# A nanobody against Immunity protein 10

The surface this nanobody covers on Immunity protein 10, from Gammaproteobacteria, is a face of β-strands bordered by loops and a short helical stretch.

Target sequence: MGTFAFEAKSVAIEQPVGEFHLVGFADSEFNTNIYLMLQRALEFDDQDVELGMDTYHVEWCGQESSGYGGISQFVLKTNCAEITFSPNTAETLDGLVRLFISFQLSPSEHLALRAALTSIFEGSGCLVVAGA

Starting nanobody: EVQLVESGGRLVRTGGSLRLSCAASGLFSHLYRMSWFRQAPGKEREVVADIDVFGRSTWHADFVKGRFTISRDNAKNTVYLQMNSLKPEDTAVYYCARIWGTGRRRFLHWGQGTQVTVSS

Structure prediction before any mutation:
């Protein structure tokens, strides 16, 4: 109801075929019920711009709860992320306003996550990296 | 890195059936929306069917509705296309693809394809 928390047993950090950045947080590696997926193309064509798809994409637990942009703040900490969505995006994401995701990552995995999120949120100004 | 390998295409007669498979490998291979598309020589790509991450929601193009069914088995990281009542017009190379975005299918990765040939 507006605020949700889950443990991400699986964190994906990918750059498929060098075409886009993908970060995924999922409650399970193979039998996923809860996930947040963030994607951003490396390049946008004229149709992307015309349709408002020239930014990152957010998907929350299904394609019907998805949209472009709409994170007002993404606080990345050592073992968790705290995410605030804009009011318009919260409506699109089935009422999700605040999301807390916990995880366990090695230092190298965390550096990779930080780099991927920096790329995904380029130009949006929403990413905040906090200390341990 | 994700890899997609299509299989199951072959020569069949009109009215026949085939089941195509798309094996995915790589980290988080089960967390993508997937599509089947096809392309015949000299023709544009046609999207055939989509399936969501959980396999709960599907879409099928009107020209295959009632005949083709997309499904997935995430435990096997495999997406299927069951093709029934095949027609010569279904002859094409069939590809599976990971897709991105809402409101438009942007194919992010696809395999080498599998040839389906339907004879009269």
């Amino acid at each position: 109801m507006g605020t949700f928390a889950f443990e991400a047993k699986s964190v994906a950090i990918e750059q498929p075929v060098g075409e886009f950045h993908l970060v995924g947080f999922a409650d399970s590696e193979f039998n996923t019920n809860i996930y947040l997926m963030l994607q951003r193309a490396l390049e946008f064509d004229d149709q992307d711009v015309e349709l408002g798809m020239d930014t990152y994409h957010v998907e929350w637990c299904g394609q019907e709860s998805s949209g472009y942009g709409g994170i007002s703040q993404f606080v990345l900490k050592t073992n968790c992320a705290e995410i605030t969505f804009s009011p318009n995006t919260a409506e699109t994401l089935d009422g999700l306003v605040r999301l807390f995701i916990s995880f366990q990552l090695s230092p190298s995995e965390h550096l990779a996550l930080r780099a991927a999120l920096t790329s995904i949120f380029e130009g949006s100004g929403c990413l905040v990296v906090a200390g341990a | 890195e994700v890899q997609l390998v299509e299989s199951g295409g072959r020569l069949v007669r009109t009215g026949g059936s085939l089941r195509l498979s798309c094996a995915a490998s790589g980290l988080f291979s089960h967390l993508y929306r997937m599509s089947w598309f096809r392309q015949a020589p000299g023709k544009e790509r046609e999207v055939v069917a989509d399936i969501d991450v959980f396999g709960r929601s599907t879409w099928h193009a009107d020209f295959v509705k009632g005949r083709f069914t997309i499904s997935r088995d995430n435990a096997k990281n495999t997406v299927y296309l069951q093709m029934n009542s095949l027609k010569p017009e279904d002859t094409a190379v069939y590809y599976c693809a990971r897709i991105w975005g809402t409101g438009r299918r942007r194919f992010l990765h696809w395999g080498q394809g599998t040839q389906v040939t339907v004879s009269s």

All structures here, and all verdicts on whether binding rises, falls or holds, are computed rather than measured. Numbering runs sequentially along each chain, without an antibody scheme. Each mutant is compared with its parent, the best nanobody so far, and only improvements carry forward.

## p.Arg33Thr

Binder Arg33 lies in CDR1, the first binding loop; its contacts are unknown because the starting design cannot be placed reliably. What is the net effect of threonine here?

Prediction: A loss in binding. The mutant's placement is also uncertain, so contacts offer no explanation.

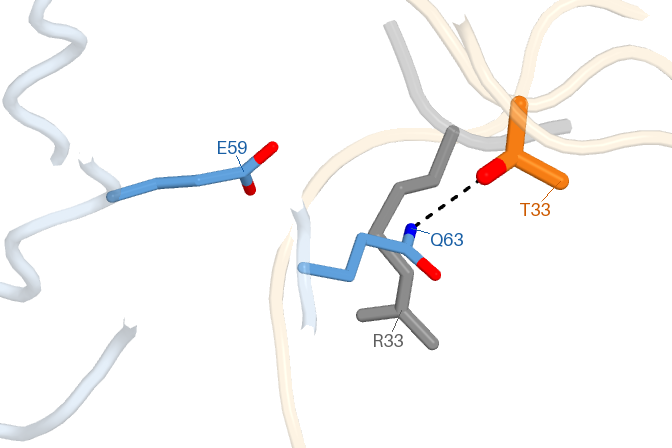
The p.Arg33Thr site, with the old side chain gray, the new one orange, and target Glu59 and Gln63 blue. These views use one predicted model apiece and draw its polar contacts as dashes; some don't hold up in repeat predictions, and the text doesn't count them.

## p.Phe107Tyr and p.Leu108Tyr

These CDR3 positions likewise have no reliable contacts. Do two tyrosines strengthen or weaken binding?

Prediction: They strengthen it, and this mutant becomes the parent. Tyr107 rests against target Val17, Glu19 and Phe20 and hydrogen-bonds to Glu19, while Tyr108 finds no consistent partner. The hydroxyl at 107 may help, but neither mutation is tested alone.

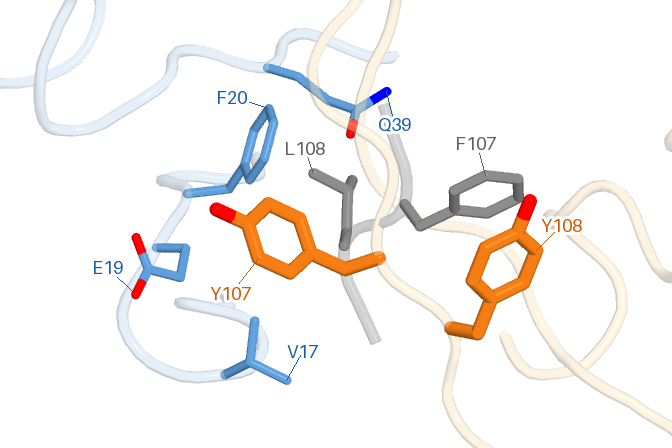
Mutations p.Phe107Tyr and p.Leu108Tyr with target Val17, Glu19, Phe20 and Gln39.

## p.Phe54Tyr and p.Trp100Tyr

Phe54 in CDR2 touches target Thr32, Asn33, Tyr35 and Cys61; Trp100 in CDR3 touches target Pro16 and Val17. Is binding impaired by tyrosine at both?

Prediction: No, it is preserved, and the parent stays. Tyr54 hydrogen-bonds to the target backbone at Asn33 and Cys61, while Tyr100 keeps only Pro16. Gains and losses may cancel.

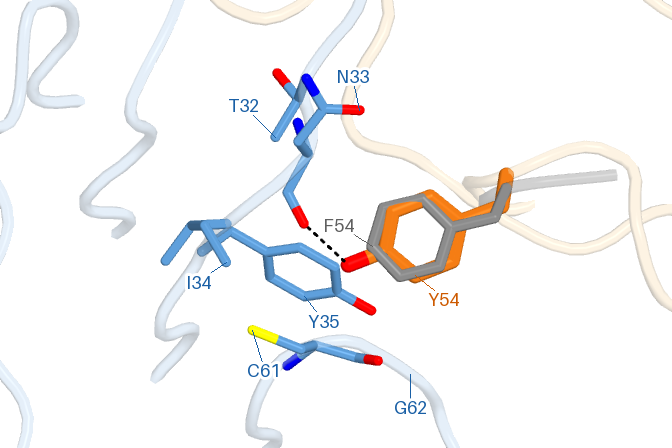
Mutation p.Phe54Tyr with target Thr32, Asn33, Tyr35 and Cys61.

## p.Gly101Tyr

The backbone of Gly101 in CDR3 hydrogen-bonds to target Gln39. Does tyrosine improve or worsen binding?

Prediction: It worsens it. The nanobody no longer docks convincingly, perhaps because a bulky ring does not fit here.

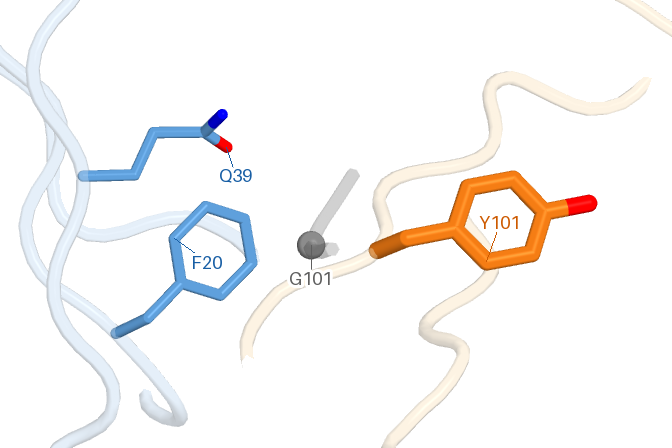
Mutation p.Gly101Tyr with target Phe20 and Gln39.

## p.Arg33Tyr and p.Phe54Thr

Binder Arg33 lies against target Gln63, and binder Phe54 covers the patch around target Tyr35. Does this double mutant bind less well than the parent?

Prediction: No, it binds better, and both mutations are kept. Tyr33 touches target Met37, Glu59 and Gln63 and hydrogen-bonds to Glu59. The smaller Thr54 retains Tyr35, and framework Asn74 reaches target Phe30. A ring with a polar tip plausibly suits the mixed surface facing position 33, though the credit belongs to the pair.

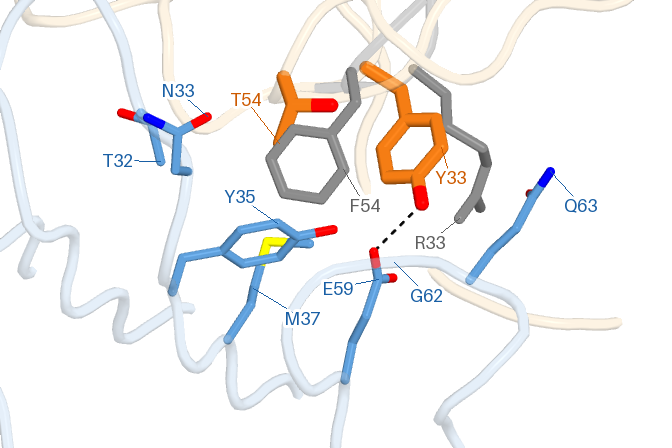
Mutations p.Arg33Tyr and p.Phe54Thr with target Tyr35, Met37, Glu59 and Gln63.

## p.Tyr107Leu

In this parent, Tyr107 touches only target Phe20. What is the net effect of leucine?

Prediction: Essentially none, so tyrosine stays. Leu107 meets target Glu19 and Phe20, suggesting that a ring is dispensable here.

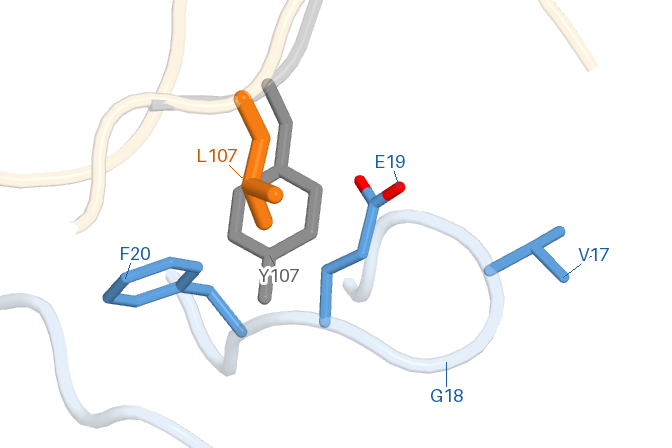
Mutation p.Tyr107Leu with target Val17, Glu19 and Phe20.

## p.Leu27Val and p.Arg104Tyr

Leu27 in CDR1 grazes target Glu14. Arg104 in CDR3 forms salt bridges with target Asp45 and Asp48, hydrogen-bonds to Gln47 and touches Leu51 and Met53. Do these mutations strengthen or weaken binding?

Prediction: Neither, and the parent stands. Val27 makes no lasting contact. Tyr104 hydrogen-bonds to both aspartates and keeps the packing, which may compensate for the lost charge.

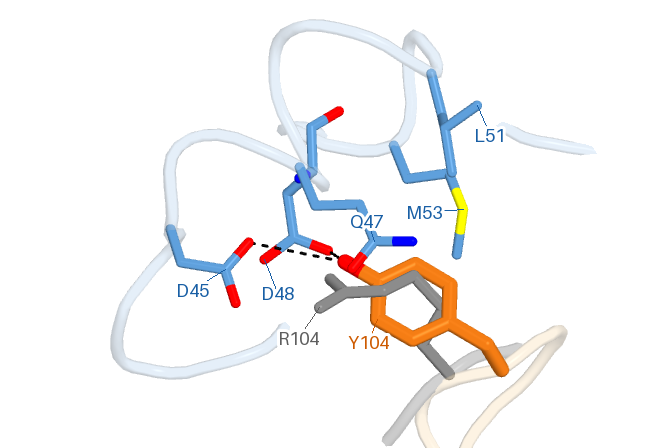
Mutation p.Arg104Tyr with target Asp45, Gln47, Asp48, Leu51 and Met53.

## p.Tyr107Ile

Return to binder Tyr107, resting on target Phe20. Does isoleucine impair binding?

Prediction: No, binding holds, and the parent is unchanged. Ile107 contacts target Val17, Glu19 and Phe20; again, hydrophobic bulk seems sufficient.

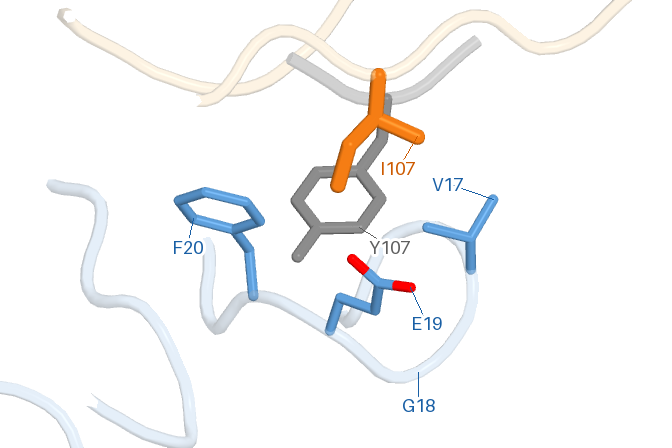
Mutation p.Tyr107Ile with target Val17, Glu19 and Phe20.

## p.Gly101Asp

Binder Gly101 still makes its backbone hydrogen bond to target Gln39. Would you expect aspartate to improve or worsen binding?

Prediction: It improves it greatly, giving a new parent. The backbone bond switches to target Gln63. Binder Tyr33 also bonds to the Gln63 backbone, and binder Ser29 to target Glu14. No salt bridge appears, so this short side chain may act by settling the loop into a better shape.

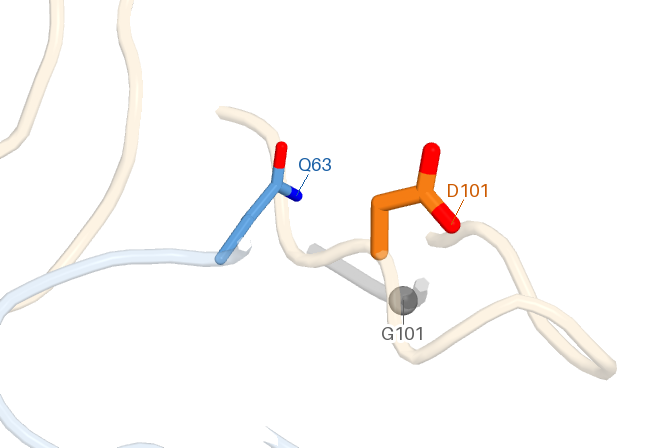
Mutation p.Gly101Asp with target Gln63, the old binder overlaid on the new pose.

## p.Trp100Val and p.Arg105Asp

Binder Trp100 now sits against target Pro16 and Phe20. Arg105, also in CDR3, touches target Ala41, bonds to the Glu43 backbone and forms a salt bridge with Asp48. Does this mutant bind less well?

Prediction: Yes, far less well. Val100 keeps only Phe20, Asp105 disengages, and binder Asp101 loses its bond to target Gln63. Reduced bulk and a negative charge near an acidic patch could both contribute.

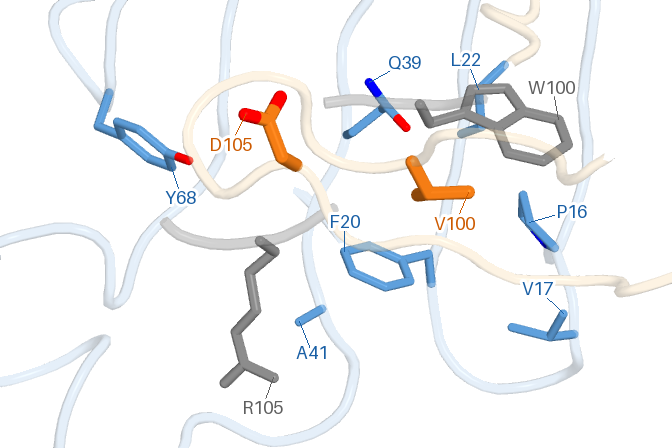
Mutations p.Trp100Val and p.Arg105Asp with target Pro16, Phe20 and Ala41.

## p.Phe28Asn

Phe28 in CDR1 only brushes target Glu14. What is the net effect of asparagine?

Prediction: A gain in binding, which carries forward. Asn28 makes fuller contact with Glu14, while binder His30 trades contacts with target Glu29 and Thr32 for packing against Phe30. A small amide probably suits an acidic neighbor better than a hydrophobic ring does.

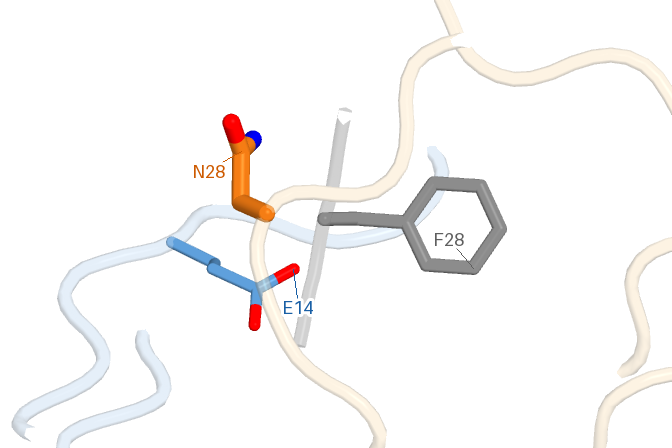
Mutation p.Phe28Asn with target Glu14.

## p.Val53Pro and p.Trp100Phe

Val53 in CDR2 leans on target Tyr35, and binder Trp100 on target Pro16 and Phe20. Does this pair of mutations strengthen or weaken binding?

Prediction: It weakens it sharply. Pro53 scarcely reaches Tyr35, although Phe100 adds target Leu22. Binder Ser29, Asp101 and Thr102 all lose hydrogen bonds. Proline may distort CDR2, but its effect cannot be separated from the smaller ring's.

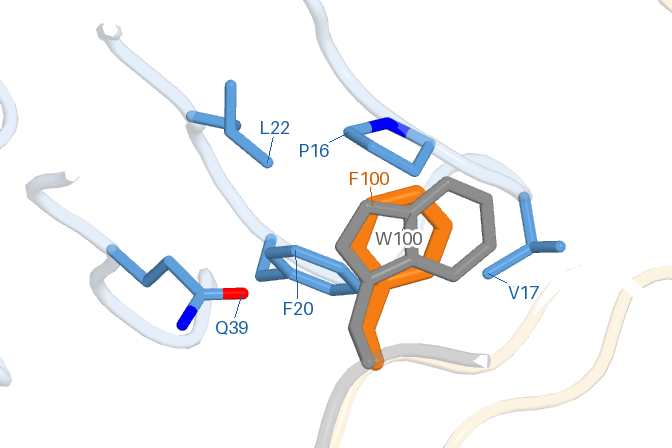
Mutation p.Trp100Phe with target Pro16, Phe20 and Leu22.

## p.Arg104Pro

Binder Arg104 pairs with target Asp45 and Asp48 and hydrogen-bonds to Gln47. Is binding impaired by proline?

Prediction: Yes, severely. Pro104 touches target Asp48, Met53 and Tyr68 but cannot donate hydrogen bonds. Since the mutant carrying tyrosine here holds its ground, missing donors or a constrained backbone are likelier causes than lost charge alone.

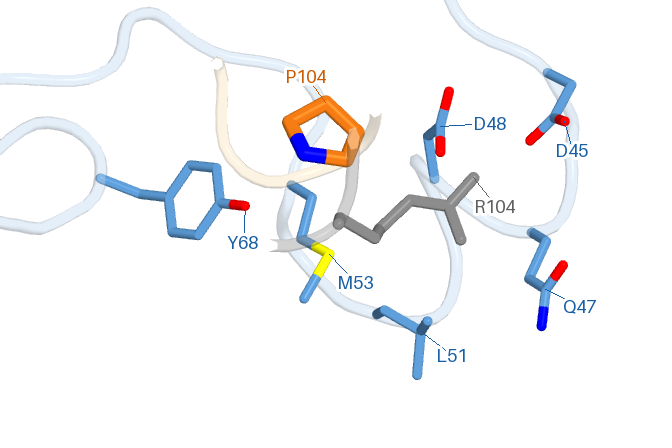
Mutation p.Arg104Pro with target Asp45, Gln47, Asp48, Met53 and Tyr68.

## p.His30Lys and p.Arg56Leu

His30 in CDR1 bonds to the backbone of target Glu29 and lies against Phe30. Arg56 in CDR2 bonds to target Asn33 and the Thr32 backbone. Do the replacements improve or worsen binding?

Prediction: They worsen it. Lys30 merely skims target Glu29 and Phe30, as Leu56 does Asn33. The lost hydrogen bonds probably matter, though either mutation could be responsible.

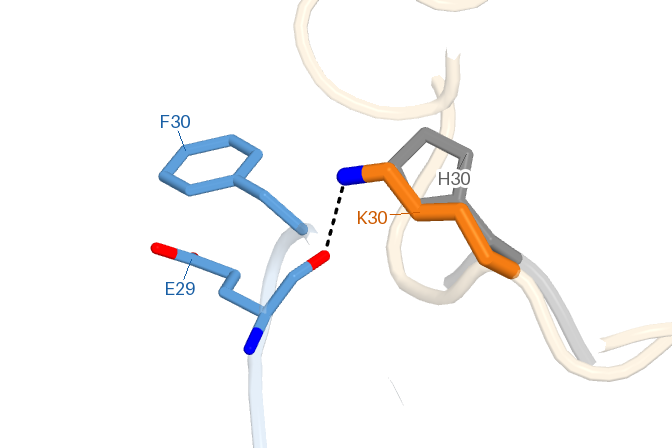
Mutation p.His30Lys with target Glu29 and Phe30.

## p.Trp100Ile

Here binder Trp100, which covers target Pro16 and Phe20, changes alone. Does the isoleucine mutant bind less well?

Prediction: Yes, much less well. Ile100 touches the same two residues, yet binder Asp101 loses its bond to target Gln63. A broad ring may support the loop in a way that a branched side chain cannot.

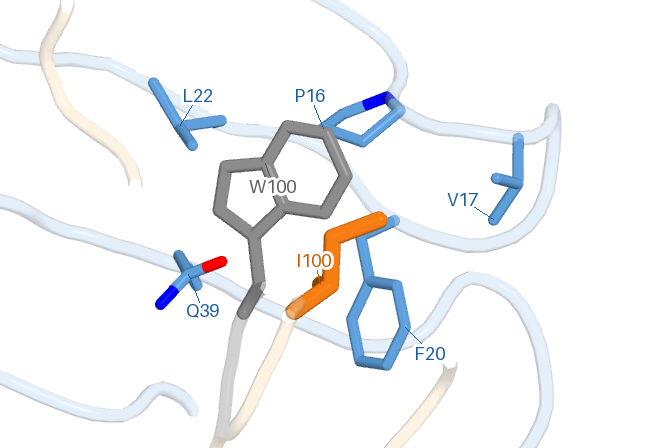
Mutation p.Trp100Ile with target Pro16 and Phe20.

## p.Leu31Phe

Leu31 in CDR1 nestles against Gly24 and Tyr35 on the target's strands. What is the net effect of phenylalanine?

Prediction: A large loss in binding. Phe31 adds target Ala12, Leu22, Phe25, Ala26 and Met37, but binder Asn28, His30 and Asp101 each lose a contact. The ring may wedge its neighbors out of position: touching more need not mean fitting better.

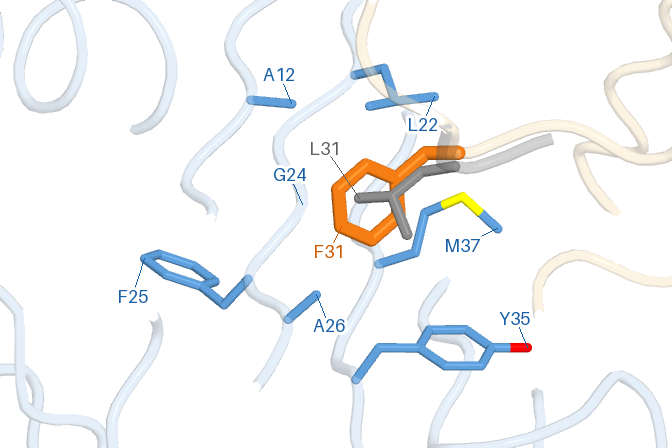
Mutation p.Leu31Phe with target Ala12, Leu22, Gly24, Tyr35 and Met37.

## p.Asn28Thr and p.Trp100Phe

Binder Asn28 meets target Glu14, while binder Trp100 meets target Pro16 and Phe20. Do threonine and phenylalanine strengthen or weaken binding?

Prediction: They weaken it. Thr28 only grazes target Ile13 and Glu14, Phe100 again adds target Leu22, and binder His30 leaves target Phe30. A shifted CDR1 or the smaller ring could explain the loss.

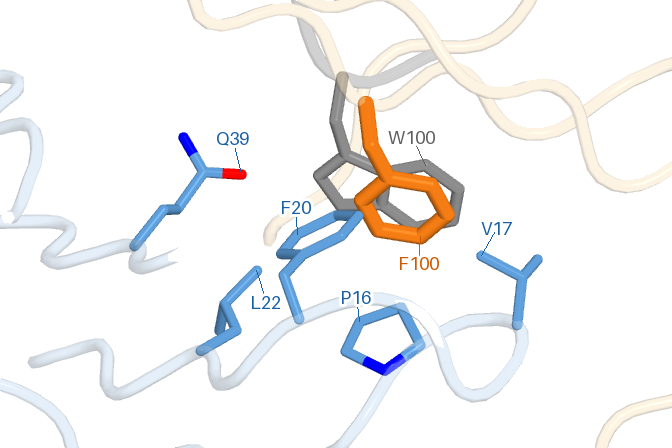
Mutation p.Trp100Phe with target Pro16, Phe20 and Leu22.

## What this target wants from a binder

The best design carries p.Phe28Asn, p.Arg33Tyr, p.Phe54Thr, p.Gly101Asp, p.Phe107Tyr and p.Leu108Tyr. Its interface is modelled with confidence, and it is predicted to bind far better than the start.

Final nanobody: EVQLVESGGRLVRTGGSLRLSCAASGLNSHLYYMSWFRQAPGKEREVVADIDVTGRSTWHADFVKGRFTISRDNAKNTVYLQMNSLKPEDTAVYYCARIWDTGRRRYYHWGQGTQVTVSS

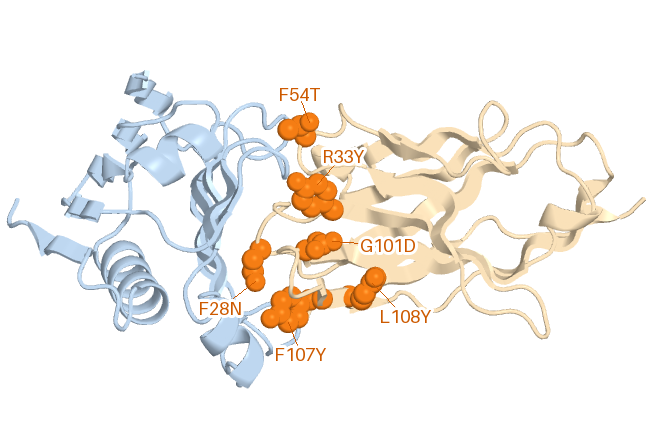
The final complex, with the target pale blue, the binder pale orange, and side chains that differ from the start as orange spheres.

In CDR3, the predictions favor tryptophan at 100 against target Pro16 and Phe20, although tyrosine is tolerated in one double mutant. They favor aspartate at 101, whose backbone bond to target Gln63 disappears in every mutant with a large predicted loss. The acidic patch around target Asp45 and Asp48 suits hydrogen-bond donors, here arginines at 104 and 105. Position 107 accepts tyrosine, leucine or isoleucine.

In CDR1, they favor asparagine at 28 beside target Glu14, histidine at 30 against target Phe30, and the moderate bulk of leucine at 31. Tyrosine at 33, bonding to target Glu59, is favored together with threonine at 54 in CDR2, where Val53 and Arg56 are best retained.

They disfavor bulky rings at 31 and 101, a branched aliphatic residue at 100, threonine at 33 and proline at 104. Proline at 53 and an acid at 105 also look risky, though that evidence comes only from double mutants.